# Nanobody substitutions against a winged helix-turn-helix protein

The target was a winged helix-turn-helix domain-containing protein from Hyphomicrobiales.

Target sequence: MQNHLTDATVYNLSPQQRTVYDYLMSGRELTRQVAINTLHVQEVTTRISELRRLGLDIKSEWKRDFGGTRYKSYHVEMSK

Starting nanobody (numbered sequentially along the chain): EVQLVESGGGLVQAGGSLRLSCVASGILVISSYLAWYRQPPGNERDWVATITSVHTFYADSVKGRFTVSRDNAKNTLYLQMNSLEPEDTATYYCWDVRKKIWGQGTLVTVSS

Folding the sequences together gives this model.
């Protein structure tokens, strides 16, 4: 598992896969709300699974919003 | 050697506009993952925006007011800042995500 994909793999990503990949490479936390509202990607979990199969080490964790509702957060650990 | 050099900061009144530049050397802006961050006085650096070869992403606090662009011939990244508010006062930094290189920063002061 890696913190980035090869250039060849990135070139062959679908538009939605590329959008999710690029957002994760920005170092920012990705959630379903971000995927829908900012990225216009309706099925973020599917895109995450596809990117993981391609070798991207996407971490995930459950968090809570102000109302106590759980949501899943995705990120790639950027090495220091 | 990779270098990022920001410029264009200054004093501006609330509601005004500024355009910041980040001139790159040692990388190609067209194919890099580049970001703008800002550090308000006495605070940590906050993410502002990221640009890739095909996408641009913005923090919620700047959406609709800030625009990132690039000029590939000049190997330069820009941040157009409109409708500036006093809360936008900060040192603005250009950042290469993969190389982990910061620029030196350019100070933006927004007066009320």
């Amino acid at each position: 598992m890696q913190n980035h994909l090869t250039d060849a793999t990135v070139y062959n990503l679908s538009p939605q896969q590329r959008t999710v990949y690029d957002y994760l490479m920005s170092g920012r936390e990705l959630t379903r709300q971000v995927a829908i509202n900012t990225l216009h990607v309706q099925e973020v979990t599917t895109r995450i699974s596809e990117l993981r199969r391609l070798g991207l080490d996407i971490k995930s964790e459950w968090k809570r919003d102000f109302g106590g509702t759980r949501y899943k957060s995705y990120h790639v650990e950027m090495s220091k | 050697e990779v270098q990022l050099v920001e410029s264009g900061g200054g004093l501006v009144q609330a509601g005004g506009s500024l355009r910041l530049s980040c001139v790159a050397s040692g990388i190609l802006v067209i194919s890099s993952y580049l970001a703008w961050y800002r550090q308000p006085p006495g605070n940590e650096r906050d993410w502002v925006a990221t640009i890739t070869s095909v996408h641009t992403f913005y923090a919620d606090s700047v959406k609709g007011r800030f625009t990132v662009s690039r000029d590939n011939a000049k190997n330069t990244l820009y941040l157009q800042m409109n409708s500036l508010e006093p809360e936008d006062t900060a040192t603005y930094y250009c950042w290469d995500v993969r190389k982990k290189i910061w620029g030196q920063g350019t100070l933006v002061t927004v007066s009320s």

Nothing was tested at the bench, so all structures and effects on binding are computed predictions.

## 1. Y33H

Tyr33, in the binder's CDR1, hydrogen-bonded to target Asp22 and lay against Asp22 and Met25. Following Y33H, predicted binding was sharply reduced. The mutant had no reliable docking pose. Histidine can form hydrogen bonds, but its shorter, more polar side chain probably could not both reach the aspartate and cover the methionine.

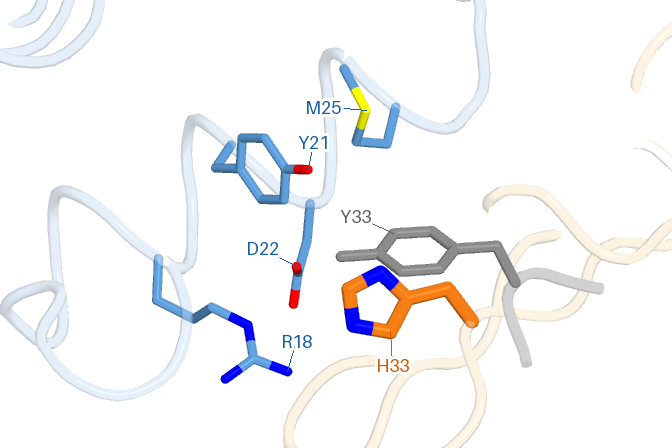
Y33H near target Arg18, Tyr21, Asp22 and Met25, with the old side chain gray, the new one orange and target residues blue. Here and below, any dashes link polar atoms that lie close in one sampled model; a bond that most other predictions lack is treated as absent in the text.

## 2. Y33G

Y33G removed the same side chain from Asp22 and Met25 altogether. It produced much weaker predicted binding, with no dependable placement on the target. Glycine supplies neither ring nor hydroxyl, and presumably left a gap.

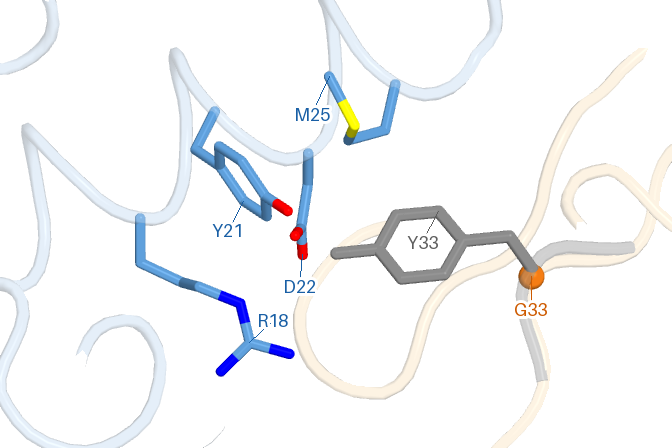
Y33G laid onto the earlier design's pose, near target Arg18, Tyr21, Asp22 and Met25.

## 3. F57L

Phe57, in CDR2, rested against target Asp22, Tyr23 and Leu39. F57L was flagged for a large predicted loss of affinity, and its pose was uncertain. Leucine is hydrophobic too, so the patch seemed to need something more particular, perhaps the flat face of a phenyl ring.

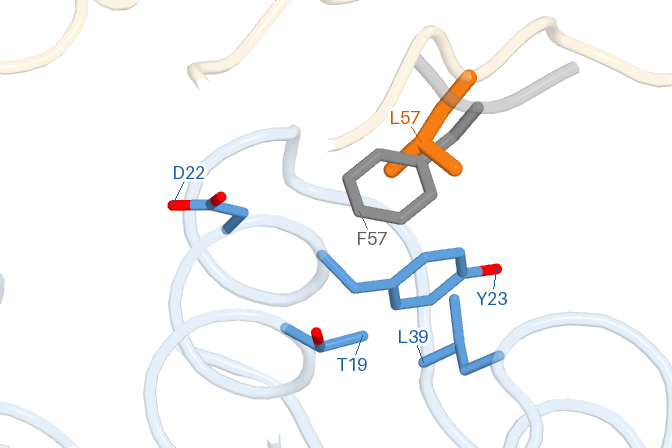
F57L beside target Thr19, Asp22, Tyr23 and Leu39.

## 4. S53I

Ser53, also in CDR2, hydrogen-bonded to target Arg18. The S53I mutant lost predicted affinity. Isoleucine only grazed the arginine, so its branched bulk may have burdened the loop while adding little contact.

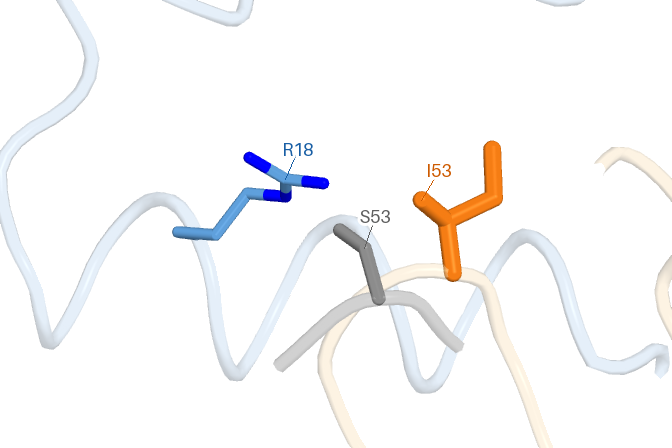
S53I next to target Arg18.

## 5. S53L

S53L replaced the same serine, Arg18's hydrogen-bond partner, with a residue that branches farther from the backbone. The prediction amounted to a setback, and no convincing pose emerged. A large aliphatic side chain again appeared ill-suited to this spot.

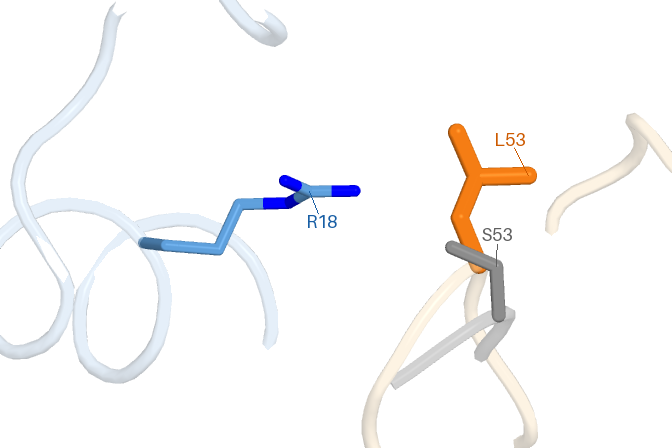
S53L next to target Arg18.

## 6. Y33W

Y33W put a larger aromatic where Tyr33 met target Asp22 and Met25. With it, the binder was expected to grip far more loosely than the running best. It could not be docked with confidence. The indole was probably too broad, and its NH differently placed from the tyrosine hydroxyl.

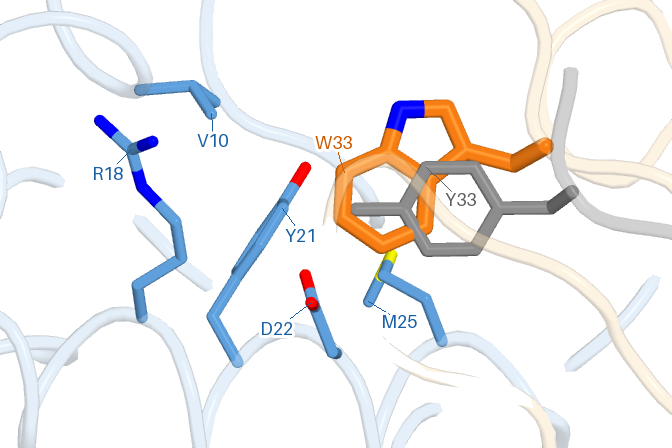
Y33W among target Val10, Arg18, Tyr21, Asp22 and Met25.

## 7. F57Y

F57Y added a hydroxyl to the ring touching target Asp22, Tyr23 and Leu39. Following this substitution, modelled binding fell steeply, and the pose became unreliable. The ring tip may sit where there is neither room nor a partner for a polar group.

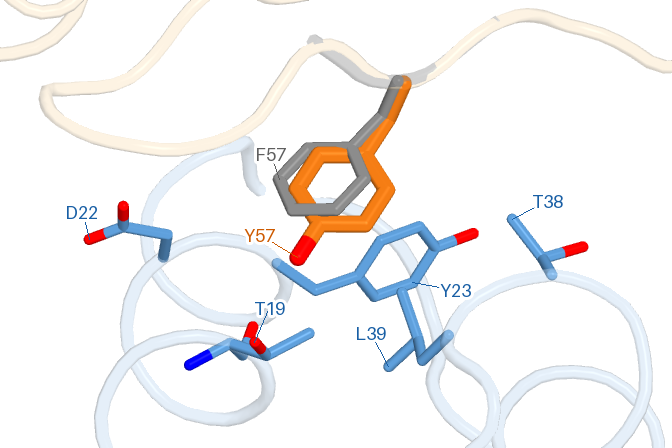
F57Y laid onto the earlier design's pose, near target Thr19, Asp22, Tyr23, Thr38 and Leu39.

## 8. H55S

His55, in CDR2, contacted Arg18, Thr19 and Asp22 along a target helix, hydrogen-bonding to the threonine and the aspartate. H55S produced far weaker predicted binding and no settled pose. Serine was probably too short to span the residues the imidazole had bridged.

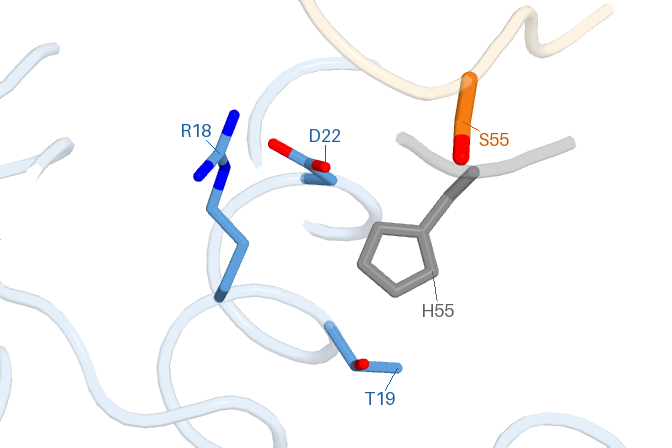
H55S facing target Arg18, Thr19 and Asp22.

## 9. S53P

S53P put proline in place of the serine bonded to target Arg18. It registered a predicted gain in affinity and became the running best. Proline merely brushed Arg18, as isoleucine had, so the contacts did not explain the gain, and the serine's hydrogen bond was evidently dispensable. The compact ring may have held CDR2 in a useful conformation.

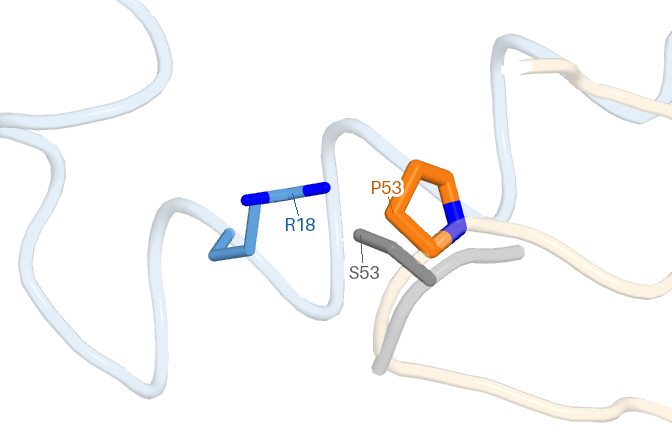
S53P next to target Arg18.

## 10. Y33G

Y33G again stripped away the side chain that engaged target Asp22 and Met25, now with Pro53 present. The mutant suffered a large drop in predicted affinity and lacked a trustworthy pose. Whatever proline contributed apparently could not replace the tyrosine.

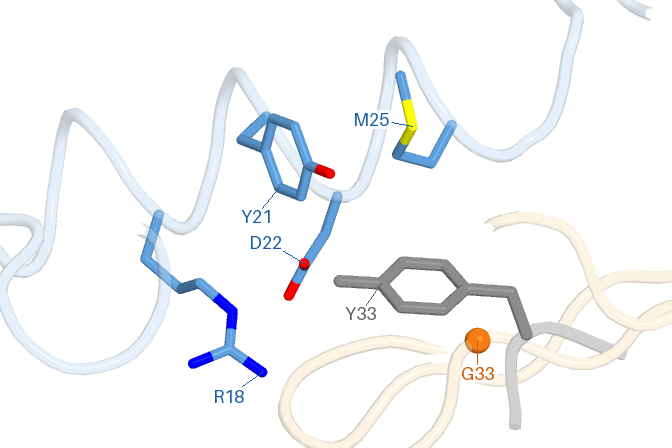
Y33G near target Arg18, Tyr21, Asp22 and Met25.

## 11. T52N

Thr52, in CDR2, sat against target Asp22 and hydrogen-bonded to it. T52N was a major predicted setback, leaving the binding mode unresolved. Asparagine can also donate a hydrogen bond, but its longer reach probably mismatched an aspartate already surrounded by binder side chains.

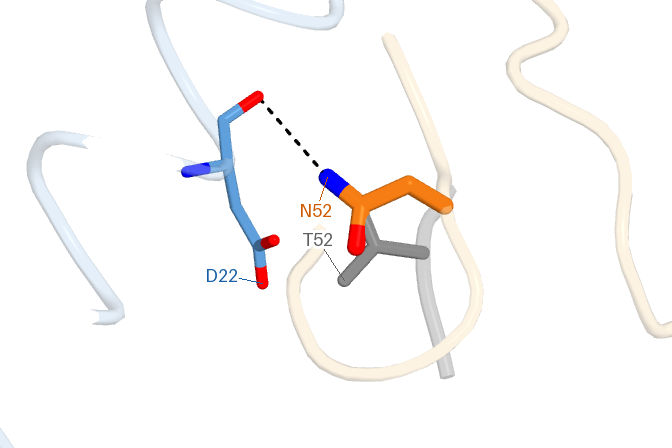
T52N beside target Asp22.

## 12. H55Y

H55Y enlarged the ring that lay across target Arg18, Thr19 and Asp22. This binder was expected to hold on more loosely than the running best. Tyrosine still touched those residues and hydrogen-bonded to the backbone of target Pro15, but the bonds to Thr19 and Asp22 were gone. The new bond was apparently a poor trade.

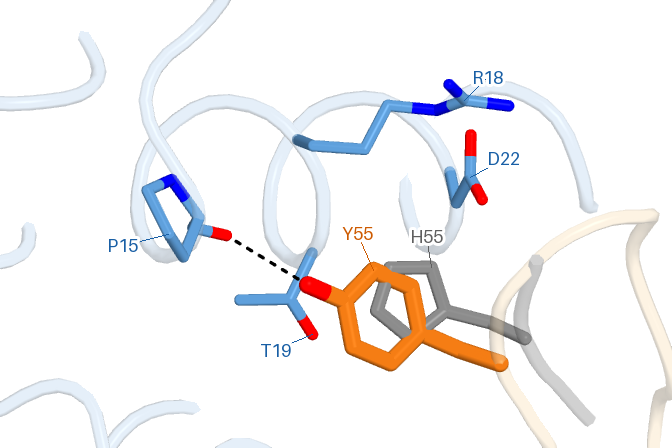
H55Y with target Pro15, Arg18, Thr19 and Asp22.

## 13. F57V

F57V shortened the side chain covering target Asp22, Tyr23 and Leu39. Afterwards, computed binding was greatly reduced, with no credible pose. Valine likely could not reach across the patch.

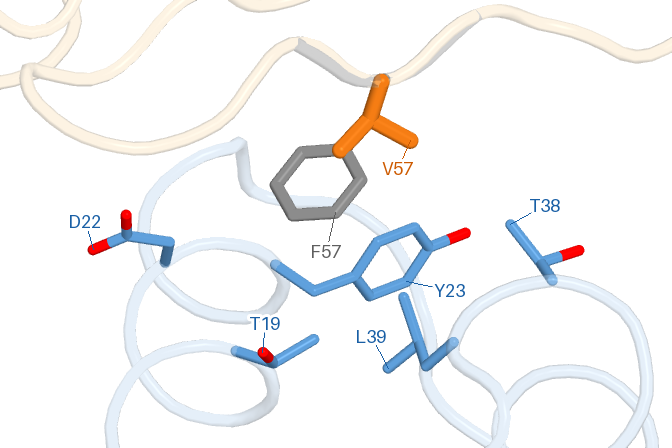
F57V laid onto the earlier design's pose, near target Thr19, Asp22, Tyr23, Thr38 and Leu39.

## 14. Y33F

Y33F removed only the hydroxyl from the tyrosine that met target Asp22 and Met25. It produced weaker predicted binding, though a milder loss than the other substitutions here. Phenylalanine stayed against both residues without the hydrogen bond, and binder Lys100 lost contact with target Ser79. The ring thus seemed to sustain the pose, and the hydroxyl to strengthen it.

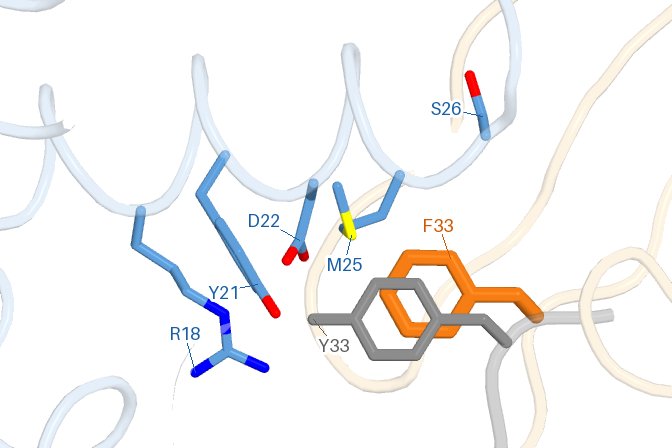
Y33F among target Arg18, Tyr21, Asp22, Met25 and Ser26.

## 15. V54K

Val54, in CDR2, leaned on target Arg18. V54K registered essentially no change in predicted affinity and was not kept. Lysine touched Arg18 too, perhaps through its methylenes, with its charge held clear.

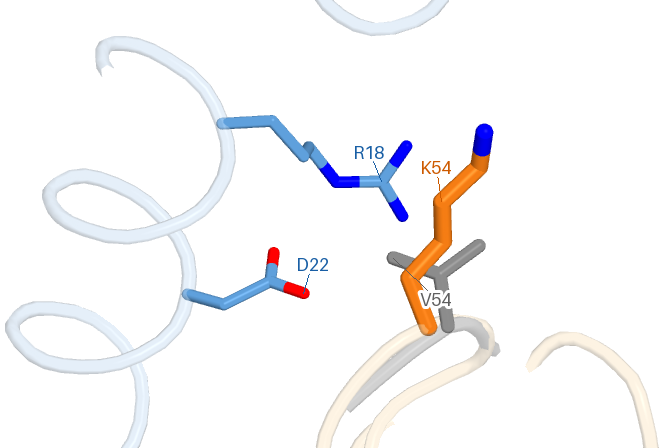
V54K near target Arg18 and Asp22.

## 16. R98K

Arg98, in CDR3, made only glancing contact with target Asp7 and Tyr21. The R98K mutant roughly matched the running best in predicted affinity and was set aside. Lysine found no persistent partner, suggesting that neither basic residue contributed much.

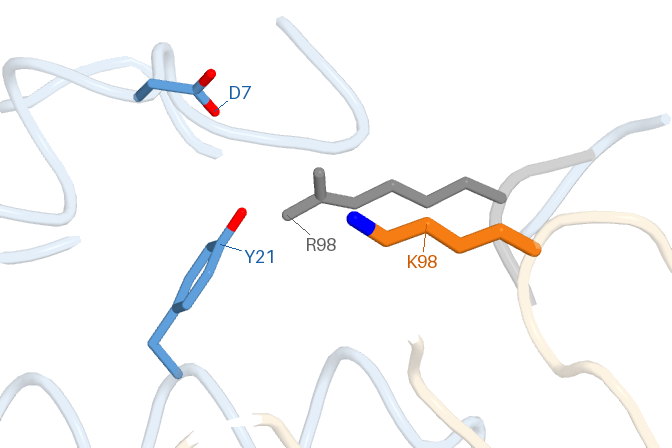
R98K near target Asp7 and Tyr21.

## 17. R98I

R98I exchanged that arginine, loosely associated with target Asp7 and Tyr21, for a shorter, uncharged residue. The result was a predicted improvement, and it joined Pro53 in the running best. Isoleucine settled against His4, in a target loop. Elsewhere, binder Tyr33 gained a hydrogen bond to Arg18 and contact with Tyr21, while binder Trp47 reached Ser26. Replacing a long, charged side chain may have let the whole binder seat more closely.

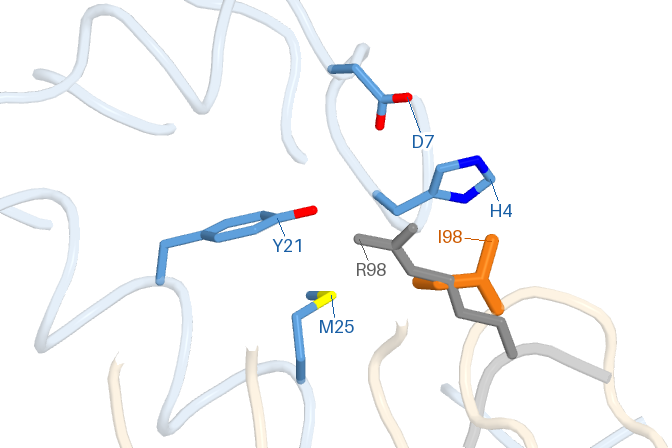
R98I with target His4, Asp7, Tyr21 and Met25.

## 18. L28T

Leu28, in CDR1, had no lasting contact with the target. Once L28T was made, the binder was expected to grip more tightly than the running best, and the substitution was carried forward. Threonine made no lasting contact either, although binder Trp95 now met target Lys80. The effect was presumably indirect, perhaps through loop shape, and the contacts did not establish its cause.

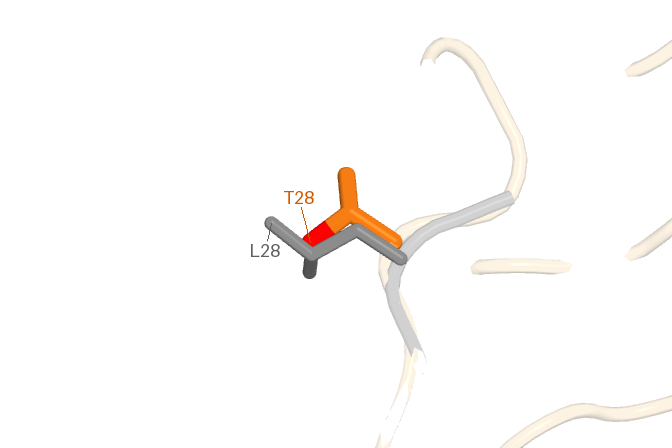
L28T, with no target residue close enough to be drawn.

## 19. F57M

F57M offered target Asp22, Tyr23 and Leu39 a flexible chain in place of the phenyl ring. Following it, predicted binding was severely reduced, and no firm pose was found. Like leucine and valine, methionine probably could not reproduce the ring's broad, rigid face.

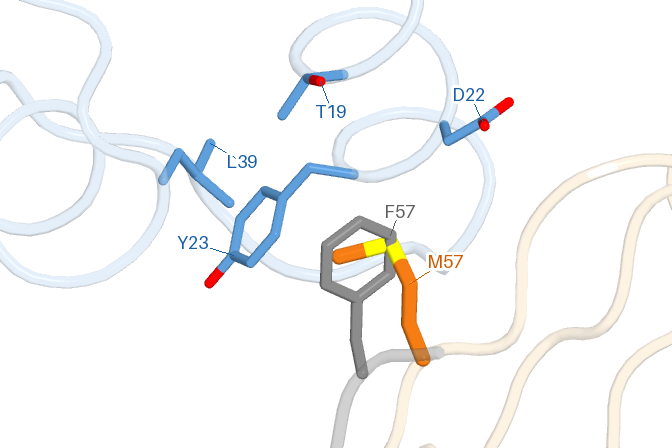
F57M beside target Thr19, Asp22, Tyr23 and Leu39.

## The final design and what the target wants

The best design carried L28T, S53P and R98I. It was predicted to bind far better than the start, with a confidently modelled interface.

Final sequence: EVQLVESGGGLVQAGGSLRLSCVASGITVISSYLAWYRQPPGNERDWVATITPVHTFYADSVKGRFTVSRDNAKNTLYLQMNSLEPEDTATYYCWDVIKKIWGQGTLVTVSS

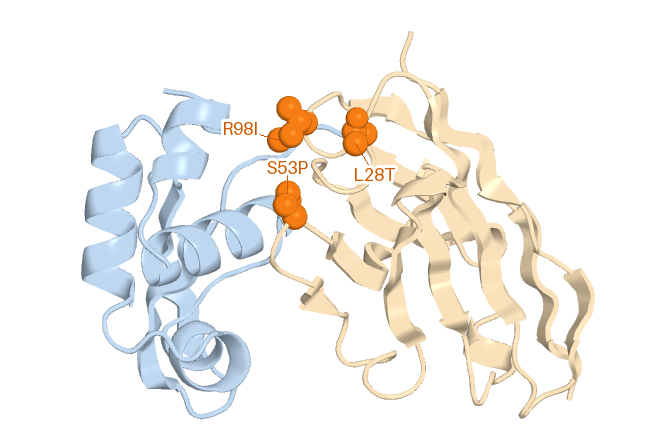
The whole final complex, with the target pale blue, the binder pale orange and side chains that differ from the start as orange spheres.

The predictions favor a binder built around the target helix running through Arg18 to Ser26, with Asp22 at its center. Binder Tyr33, Thr52 and His55 all hydrogen-bonded to that aspartate, and Phe57 lay against it. Position 33 favored tyrosine for both ring and hydroxyl, 52 a short hydroxyl-bearing side chain, 55 an imidazole that also bonds to Thr19, and 57 an unsubstituted phenyl ring against Tyr23 and Leu39. Every substitution tried at these positions lowered predicted binding, even conservative ones, so they are best left alone.

Around that core, binder Trp47 and Thr50 met target Ser26, Val97 met Met25, and Tyr37, Trp95 and Trp102 gathered around Lys80, though none of these binder residues was varied. The predicted gains came from positions with little or no direct contact to lose. The predictions favor proline at 53, avoiding bulky aliphatics; isoleucine over a basic residue at 98, near target His4; and threonine over leucine at 28. Position 54 accepted valine or lysine about equally.